The target is a DNA-binding protein from an unclassified Bradyrhizobium, and the sequence may be only one domain of it. The binder is an antibody Fv, with a heavy chain (HC) and a light chain (LC).

Target: MRKPLKRKIVLAEIPDGRRCYTPEQCAEMLGVAMSTLWLILKSGTLKSFKAGRSRRITADAFHTYQDRGAS

Starting binder, HC then LC: VH: QVQLVQSGAEMKKPGSSVKVSCKASGGTFGNYIADWVRQAPGQGLEWMGGIFLTYGFTKYAEKFQGRLTITADRATNTAYMELSSLRFEDTAIYYCARFIQLDSGDIYEHYWGQGTLVTVSS VL: DIVMTQSPLSLPVTPGEPASISCRSNQSLSDEIGFMLLNWYLQRPGQSPQVLIYFISNRAPGVPDRFSGSGSGTDFTLKISRVEAEDVGVYYCMQLGVEEDTFGPGTKVDIK

Structure prediction before any mutation:
Amino acid sequence: MRKPLKRKIVLAEIPDGRRCYTPEQCAEMLGVAMSTLWLILKSGTLKSFKAGRSRRITADAFHTYQDRGAS
Amino acid sequence: QVQLVQSGAEMKKPGSSVKVSCKASGGTFGNYIADWVRQAPGQGLEWMGGIFLTYGFTKYAEKFQGRLTITADRATNTAYMELSSLRFEDTAIYYCARFIQLDSGDIYEHYWGQGTLVTVSS
Amino acid sequence: DIVMTQSPLSLPVTPGEPASISCRSNQSLSDEIGFMLLNWYLQRPGQSPQVLIYFISNRAPGVPDRFSGSGSGTDFTLKISRVEAEDVGVYYCMQLGVEEDTFGPGTKVDIK
Repeated sequence: MRKPLKRKIVLAEIPDGRRCYTPEQCAEMLGVAMSTLWLILKSGTLKSFKAGRSRRITADAFHTYQDRGAS
Repeated sequence: QVQLVQSGAEMKKPGSSVKVSCKASGGTFGNYIADWVRQAPGQGLEWMGGIFLTYGFTKYAEKFQGRLTITADRATNTAYMELSSLRFEDTAIYYCARFIQLDSGDIYEHYWGQGTLVTVSS
Repeated sequence: DIVMTQSPLSLPVTPGEPASISCRSNQSLSDEIGFMLLNWYLQRPGQSPQVLIYFISNRAPGVPDRFSGSGSGTDFTLKISRVEAEDVGVYYCMQLGVEEDTFGPGTKVDIK
């Protein structure tokens, strides 16, 4: 079951109906620079996937990361 | 200053495996990635894979999937690569390298070890 | 998969003159995360590679200001404003991805 967001964010709707964030949205919600977000994604601590050429993060993956308190 | 010291040269037979170590010392530690890069004689640099040392998550170039294993020991600040089913074309210098995220949040340093020559011959 | 190319592959230079090395990717490096990660490395003869430029345009510590990097999208350039004899070696670009990193083939810089 997906945990509720700790902060209200307007989600971009994905054509297949799954709720996802962009990397830029994740960086904004976490309050980090894009270079830091790249490290978080590259390390695997924030799960992500590619939709075509673009990378997306499911809301569930983001909340799991956020709830761990990782910084 | 981060210093990366690799294990010594290896002579191997086809079909065997090699394990190369890379120990880091010095510098300011944060999250970092240990990469493995090789260079065959007279050739360019080839990225093989890497490990995020803190959590042990690994990524491998597709070419090495199934033959390459990268591990790390956080207590000793040492990364390892093991390449199995060695072939003549695996003869190369194997480098470890590190990205280090500075306390400022910038990620800009890619420190390199001295290289480890692995020779595969009959 | 990202493929990196470099031009020229061999670059004879005259000391005191400018030099320029091109690096290209087969798709925009900003497509994945909206942020571009491209580094430049120099490997001098008999040495390990060393980073010159990180994140397109930032000089690493100790790198002389005659080196500069620029570019966006699919096209990236390393410039040496005044070549010196110590600049001989092979120059590599590298894109840093989430799943894989990719080197260009290298540009060998040598004195004429």

Residues are numbered sequentially along each chain, not by an antibody scheme. No binding was measured for this document; every structure and every effect in it is computed.

The site centred on a target helix running from Met34 to Ser43, with Trp38, Leu39 and Leu41 as its greasy part and Lys42 near its end. Next came a loop at Thr45, then a strand region carrying Lys50, Arg53, Ser54 and Arg55. Pro23 sat at the edge. The surface was therefore part nonpolar and part strongly basic. In the starting model the HC covered Leu39, Lys42, Ser43 and Thr45, while the LC covered Trp38 and the arginines, with acidic side chains facing Arg53, Arg55 and Lys42. This starting design was the first incumbent, the design against which each mutant was compared.

The first mutant carried LC I33K + LC G34D, both in CDR-L1. Ile33 had rested against the target's Pro23, Trp38 and Arg55, while Gly34 only grazed Glu24. LC I33K + LC G34D — predicted call: worse. The incumbent stayed. Lys33 now reached no more than the fringe of Glu24, and Asp34 had no lasting contact. Nearby, LC Glu32 lost its backbone pairing with Arg55. A likely reason is that a positive lysine suited a pocket of Pro, Trp and Arg less well than a nonpolar side chain.

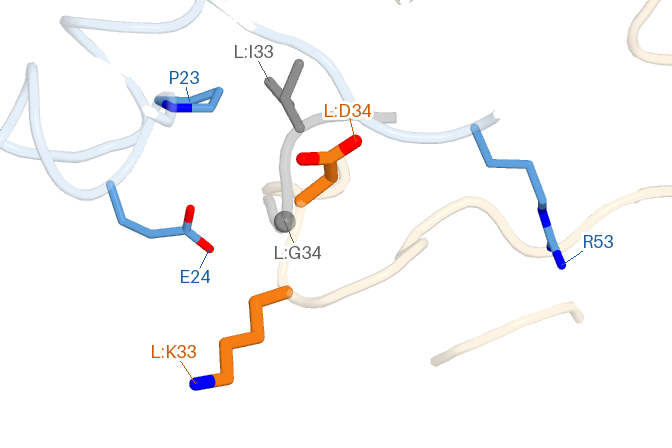
Close-up of LC I33K + LC G34D, with the old side chains gray, the new ones orange and target residues Pro23, Glu24 and Arg53 blue; the old binder is laid onto the new pose. Throughout, dashed lines are the polar contacts of just the one model drawn; the text counts only contacts that most of the models share.

Next came HC I107R + LC L37K. Ile107, in CDR-H3, had lain against Leu39 of the target, and Leu37, in CDR-L1, against Trp38. With HC I107R + LC L37K, the overall complex was predicted to be more loosely bound, so the incumbent was kept. Arg107 held no steady contact, although Lys37 still covered Trp38. New contacts did form elsewhere in CDR-H3, including hydrogen bonds to Ser35, but they evidently did not compensate in the model. The probable cost was charge placed where the target offered nonpolar Leu39 and Trp38.

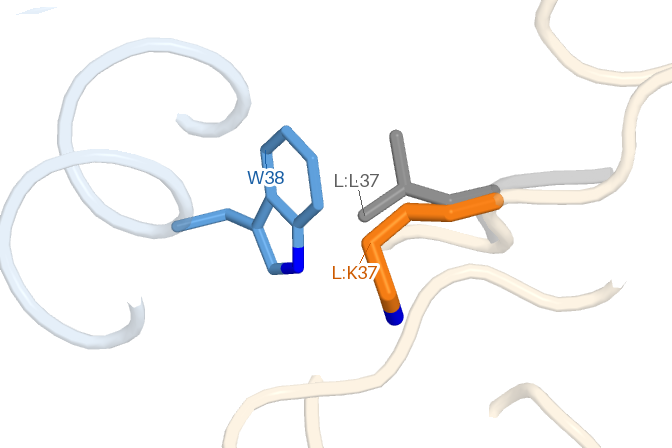
Close-up of LC L37K beside target residue Trp38.

The mutant HC I33W + LC V98D changed one residue in CDR-H1 and one in CDR-L3. HC Ile33 had touched Leu39 and Lys42; LC Val98 had touched Leu41 and Arg55. HC I33W + LC V98D was put through the same comparison. Predicted verdict: a large loss. The design before it remained the incumbent. The modelled pose was too uncertain to yield contacts, so the cause stayed open; one possibility is that Asp98 put a charge against Leu41.

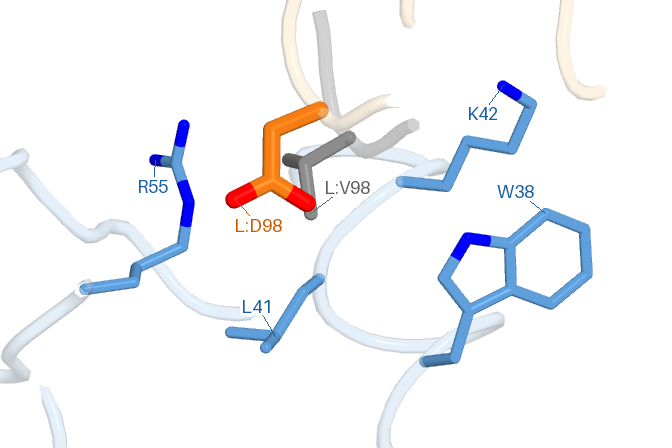
Close-up of LC V98D laid onto the earlier design's pose, with target residues Trp38, Leu41, Lys42 and Arg55.

HC N31I + HC K59Y followed. Asn31, in CDR-H1, made no lasting contact with the target, whereas Lys59, in CDR-H2, lay along the target's Lys42. Note re HC N31I + HC K59Y: predicted to weaken affinity for the target, and by a wide margin. Neither substitution was kept. No trustworthy placement emerged for either new side chain, so the contacts could not say which one did the harm.

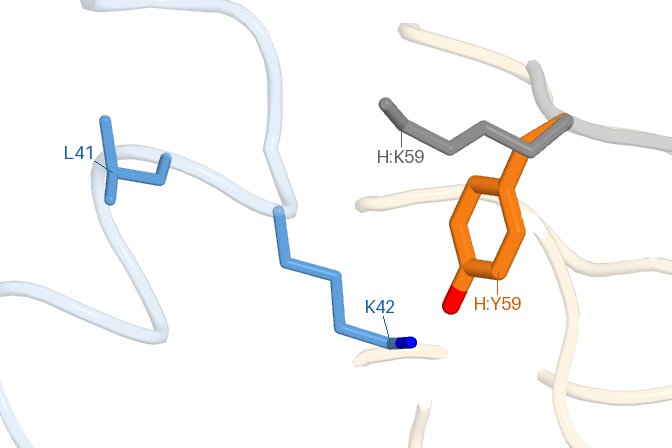
Close-up of HC K59Y laid onto the earlier design's pose, with target residues Leu41 and Lys42.

LC L96I + LC V98L made two conservative swaps in CDR-L3. Leu96 had rested on Trp38, and Val98 on Leu41 and Arg55. Our model estimated that LC L96I + LC V98L diminished binding, and the incumbent stood. All the side chains involved were nonpolar, so polarity cannot account for the result. A change of shape in a close-fitting spot is a reasonable guess, but the new pose was too unsure to confirm it.

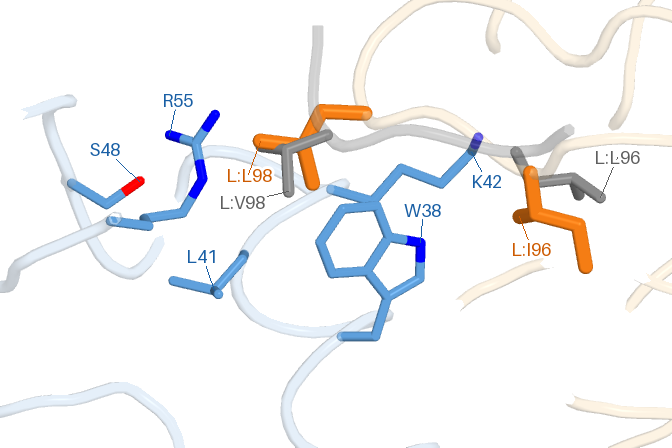
Close-up of LC L96I + LC V98L, with target residues Trp38, Leu41, Lys42, Ser48 and Arg55.

In LC E32P + LC F35W, both substitutions fell in CDR-L1. Glu32 had paired with Arg55 twice over, by a backbone hydrogen bond and a salt bridge, and Phe35 had covered Met34 and Ser35 of the target. LC E32P + LC F35W — predicted call: far worse. The mutant was dropped. Its contacts could not be read with any confidence, but proline has no charge to offer Arg55, which probably contributed.

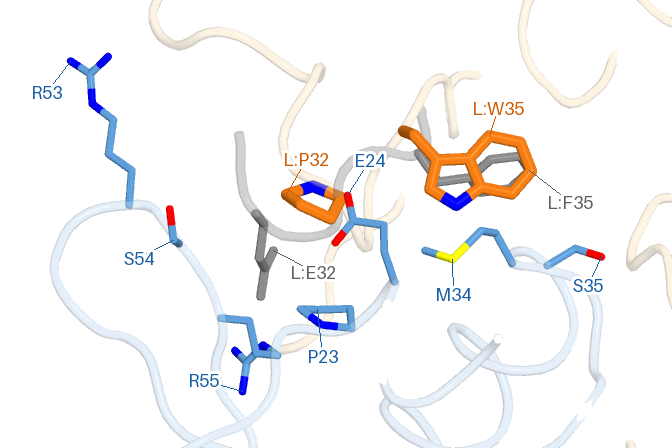
Close-up of LC E32P + LC F35W laid onto the earlier design's pose, with target residues Pro23, Glu24, Met34, Ser35, Arg53, Ser54 and Arg55.

HC K59L + LC I33F returned to two positions already tried. Lys59 still lay along Lys42, and LC Ile33 still filled the space among Pro23, Trp38 and Arg55. With HC K59L + LC I33F, the overall complex was predicted to be much more loosely bound, and the incumbent was unchanged. No reliable contacts came out of the model. Phenylalanine is nonpolar like isoleucine but larger, so size may have been the trouble at LC 33, though HC K59L could equally have been responsible.

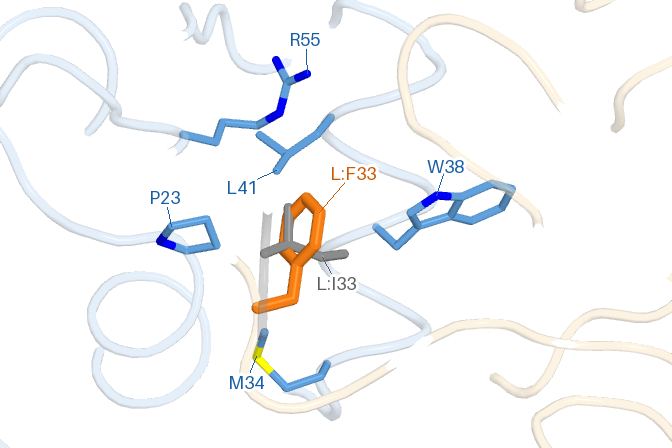
Close-up of LC I33F, with target residues Pro23, Met34, Trp38, Leu41 and Arg55.

HC K59L came back with a different partner, LC F55H. Phe55, in CDR-L2, had sat on the target's Ser35. HC K59L + LC F55H was compared in turn. Predicted verdict: loss. The incumbent held its place. Here the pose could be read: Leu59 still covered Lys42, but His55 merely brushed Ser35, and HC Phe57 let go of Thr45. HC Gly105 gained a backbone hydrogen bond to Ser35. The smaller, more polar ring of histidine probably covered less of the surface at LC 55.

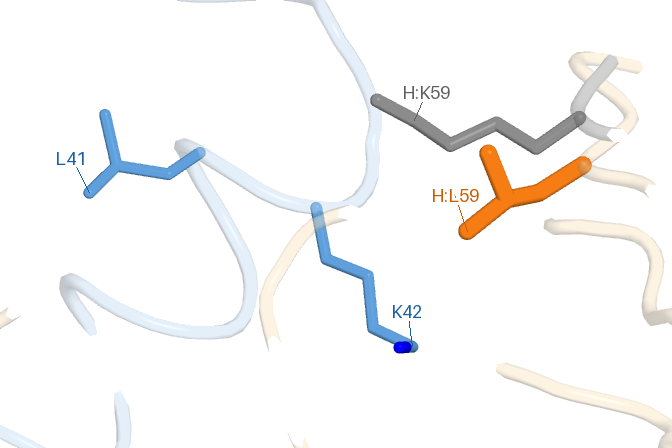
Close-up of HC K59L, with target residues Leu41 and Lys42.

HC Y55W + LC G97D paired CDR-H2 with CDR-L3. HC Tyr55 had rested against Thr45, and LC Gly97 had given backbone hydrogen bonds to Trp38 and Lys42. Note re HC Y55W + LC G97D: predicted to weaken affinity for the target severely. The incumbent carried on unaltered. With no dependable pose, the loss could not be assigned to either change, though a side chain where glycine had none may have disturbed the backbone contacts.

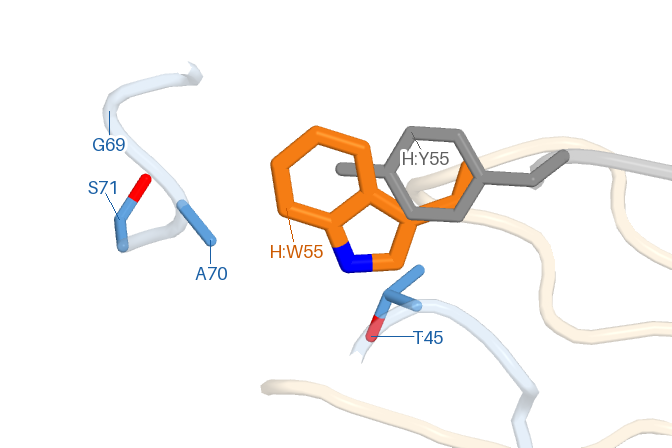
Close-up of HC Y55W, with target residues Thr45, Gly69, Ala70 and Ser71.

HC Y55I + LC I33R tested the same HC position alongside LC 33. Tyr55 had its contact with Thr45 and LC Ile33 its contacts with Pro23, Trp38 and Arg55. Our model estimated that HC Y55I + LC I33R diminished binding greatly, and neither substitution was adopted. The interface could not be resolved. Arg33 would have brought positive charge close to the target's Arg55, a plausible source of repulsion.

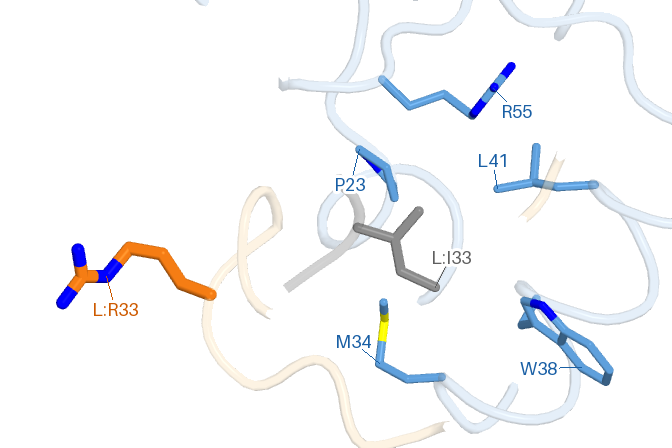
Close-up of LC I33R laid onto the earlier design's pose, with target residues Pro23, Met34, Trp38, Leu41 and Arg55.

LC G97D + LC D101F stayed within CDR-L3. Gly97 supplied the backbone hydrogen bonds to Trp38 and Lys42, and Asp101 a salt bridge to Lys42. LC G97D + LC D101F — predicted call: far worse. The incumbent remained in force. The model placed neither side chain convincingly, but phenylalanine could not have replaced the salt bridge to Lys42.

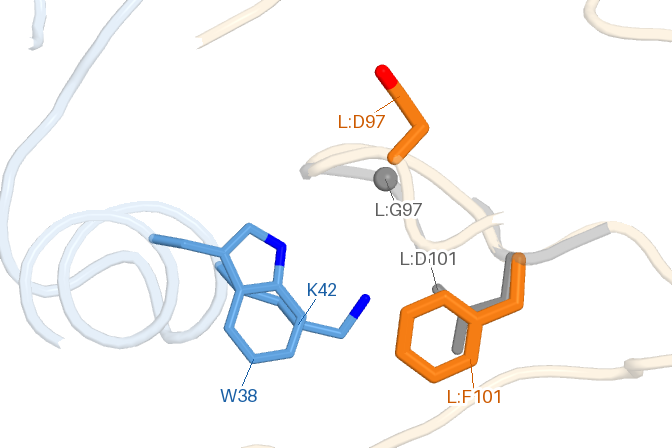
Close-up of LC G97D + LC D101F laid onto the earlier design's pose, with target residues Trp38 and Lys42.

LC Q27D + LC E99W came next. Gln27, in CDR-L1, had only skimmed Arg53, while Glu99, in CDR-L3, held a salt bridge with Arg55. With LC Q27D + LC E99W, the overall complex was predicted to be far more loosely bound, and the mutant was set aside. Its contacts were unclear. Tryptophan carries no charge to answer Arg55, which is the likeliest single reason.

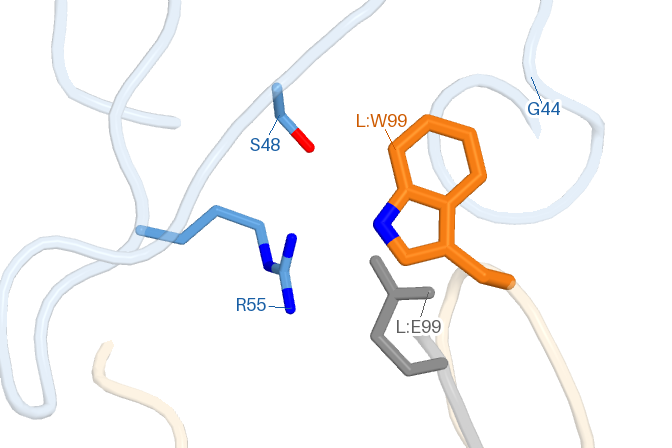
Close-up of LC E99W, with target residues Gly44, Ser48 and Arg55.

HC Y32L + HC Y55H changed two tyrosines. Tyr32, in CDR-H1, had no steady contact with the target; Tyr55 rested on Thr45. HC Y32L + HC Y55H was compared like the rest. Predicted verdict: gain. Both substitutions were carried forward in a new incumbent. His55 touched Ser43 as well as Thr45, while Leu32 still made no lasting contact. A smaller, polar ring may have suited these two hydroxyl-bearing residues, but the pair was never split, so Leu32 may have helped indirectly.

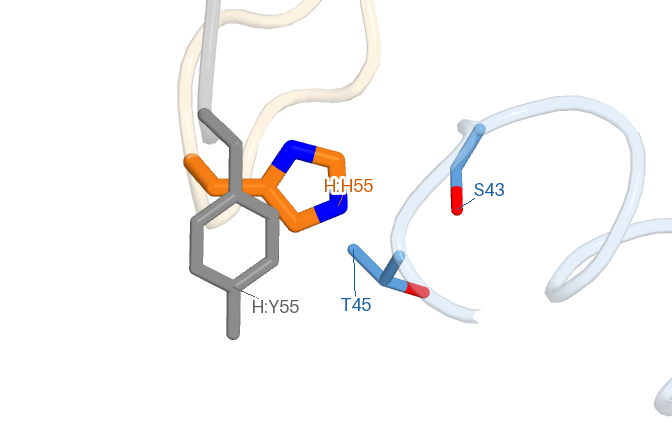
Close-up of HC Y55H, with target residues Ser43 and Thr45.

On that new background, LC E32W + LC E100W replaced two acids with tryptophan. Glu32 paired with Arg55 through backbone and side chain; Glu100, in CDR-L3, had no settled contact. Note re LC E32W + LC E100W: predicted to weaken affinity for the target by a large amount. The incumbent kept its two HC substitutions and gained nothing more. Trp32 still covered Arg55, but the salt bridge and backbone pairing were gone, and LC Asp31 lost its packing against Arg53. Trp100 just reached Lys42. Losing negative charge beside a basic surface probably outweighed the added aromatic area.

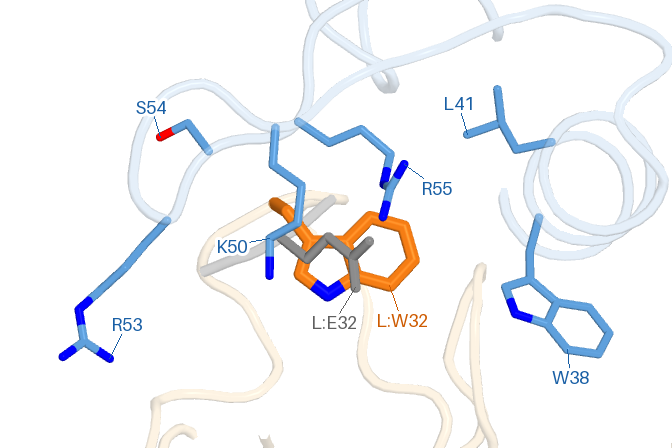
Close-up of LC E32W, with target residues Trp38, Leu41, Lys50, Arg53, Ser54 and Arg55.

LC E32D + LC E99D shortened two acids without removing their charge. Both glutamates had formed salt bridges with Arg55, and Glu32 had added its backbone hydrogen bond. Our model estimated that LC E32D + LC E99D boosted binding. The two aspartates joined HC Leu32 and HC His55 in the incumbent. Both salt bridges to Arg55 persisted, as did the backbone pairing, and Asp32 also touched Lys50. Keeping the charge while trimming the side chain seems to have suited this basic patch, although the share owed to each aspartate is unknown.

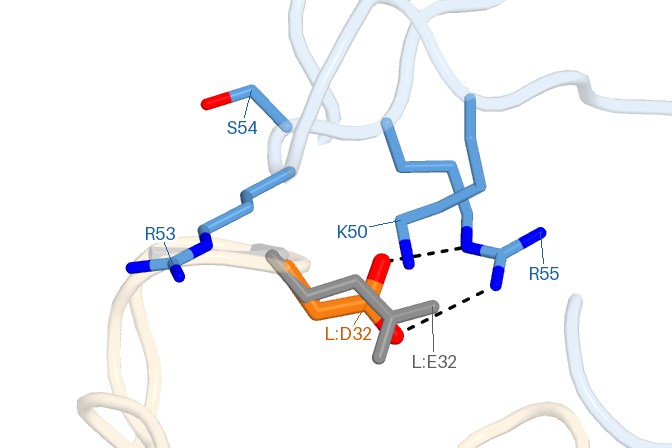
Close-up of LC E32D, with target residues Lys50, Arg53, Ser54 and Arg55.

LC F35M + LC G97Q was built on this four-substitution design. Phe35 covered Met34 and Ser35, and Gly97 bonded through its backbone to Trp38 and Lys42. LC F35M + LC G97Q — predicted call: worse. The incumbent was retained. Met35 kept both of its neighbours, but Gln97 kept only the bond to Lys42, with LC Leu96 taking up one to Trp38. HC Lys59 came away from Lys42, and LC Asp31 lost a backbone hydrogen bond to Ser54. The likeliest reading is that a side chain at 97 shifted the local backbone.

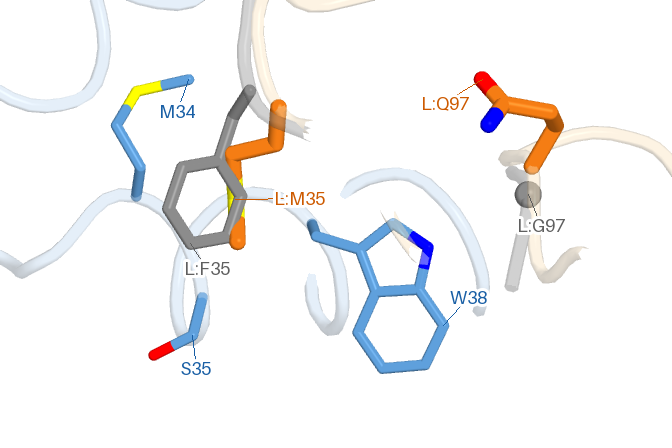
Close-up of LC F35M + LC G97Q, with target residues Met34, Ser35 and Trp38.

LC D31S + LC G97I followed. Asp31 held Arg53 by a salt bridge and Ser54 by a backbone hydrogen bond; Gly97 had its usual pair of backbone bonds. With LC D31S + LC G97I, the overall complex was predicted to be much more loosely bound, so neither substitution entered the incumbent. The pose was too doubtful to interpret, but serine lacks the charge that had faced Arg53.

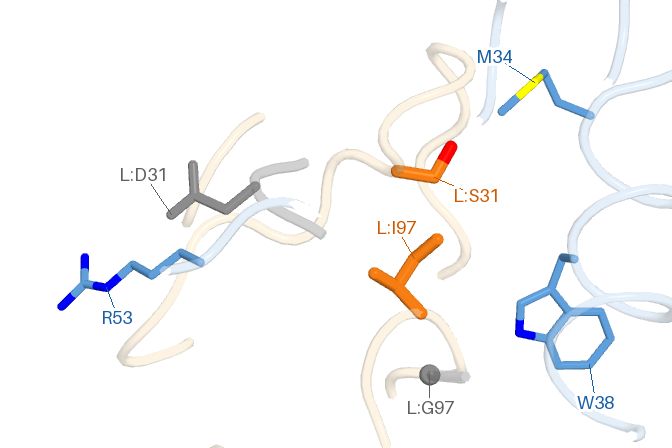
Close-up of LC D31S + LC G97I laid onto the earlier design's pose, with target residues Met34, Trp38 and Arg53.

LC I33L + LC G97I put isoleucine at 97 again, beside a mild change at 33. In the incumbent, Ile33 touched Pro23, Met34, Trp38 and Arg55. LC I33L + LC G97I was compared on the same terms. Predicted verdict: a large loss. The incumbent was left as it was. No firm contacts could be read. Leucine matches isoleucine in polarity and nearly in size, so the bulk added at 97 is the more suspect change, but the pairing leaves that unproven.

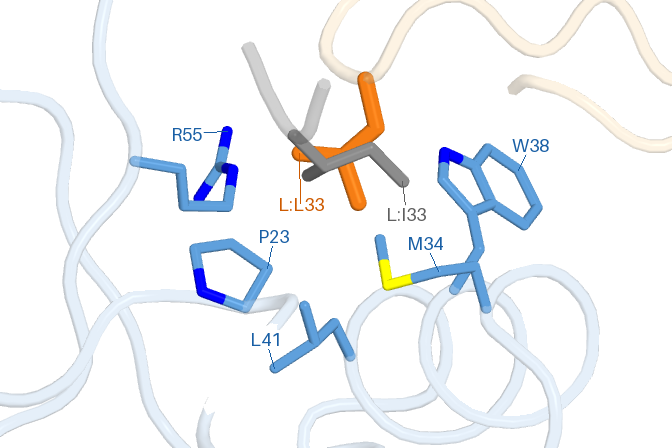
Close-up of LC I33L, with target residues Pro23, Met34, Trp38, Leu41 and Arg55.

The best design overall was therefore the one carrying HC Y32L + HC Y55H + LC E32D + LC E99D. It was predicted to bind far better than the starting design, with moderate confidence in its modelled interface.

Best design, HC then LC: VH: QVQLVQSGAEMKKPGSSVKVSCKASGGTFGNLIADWVRQAPGQGLEWMGGIFLTHGFTKYAEKFQGRLTITADRATNTAYMELSSLRFEDTAIYYCARFIQLDSGDIYEHYWGQGTLVTVSS VL: DIVMTQSPLSLPVTPGEPASISCRSNQSLSDDIGFMLLNWYLQRPGQSPQVLIYFISNRAPGVPDRFSGSGSGTDFTLKISRVEAEDVGVYYCMQLGVDEDTFGPGTKVDIK

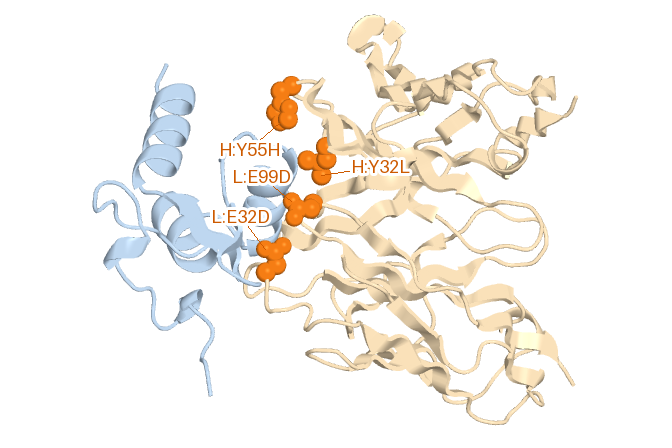
The whole final complex, with the target pale blue, the binder pale orange and the side chains that differ from the start shown as orange spheres.

For this target, the predictions favored acidic LC side chains facing the basic strand region. Positions 32 and 99 answered Arg55, and aspartate was the preferred acid there, though the two were changed together. Uncharged replacements at either position accompanied large predicted losses. Asp31 opposite Arg53 and Asp101 opposite Lys42 looked worth keeping on the same logic, each with a single, paired test behind it.

Around Trp38 and Leu41, the predictions favored the original nonpolar LC side chains: Ile33, Leu37, Leu96 and Val98. Lys, Arg, Phe and Leu all failed at 33, always with a partner change. Phe35 and Phe55 covered the start of the helix, and their replacements fared no better. Gly97 deserved the most caution: Asp, Gln and Ile there all came with losses, which fits a position that works through its backbone and has little room for a side chain.

On the HC, Ile33 and Ile107 suited Leu39, and Lys59 was best left alone, since both Tyr and Leu there belonged to losing pairs. Position 55, near Ser43 and Thr45, favored histidine over Tyr, Trp or Ile, with some credit possibly due to Leu32. The things to avoid were positive charge near Arg55, loss of the acids that face the basic patch, and any side chain at LC 97.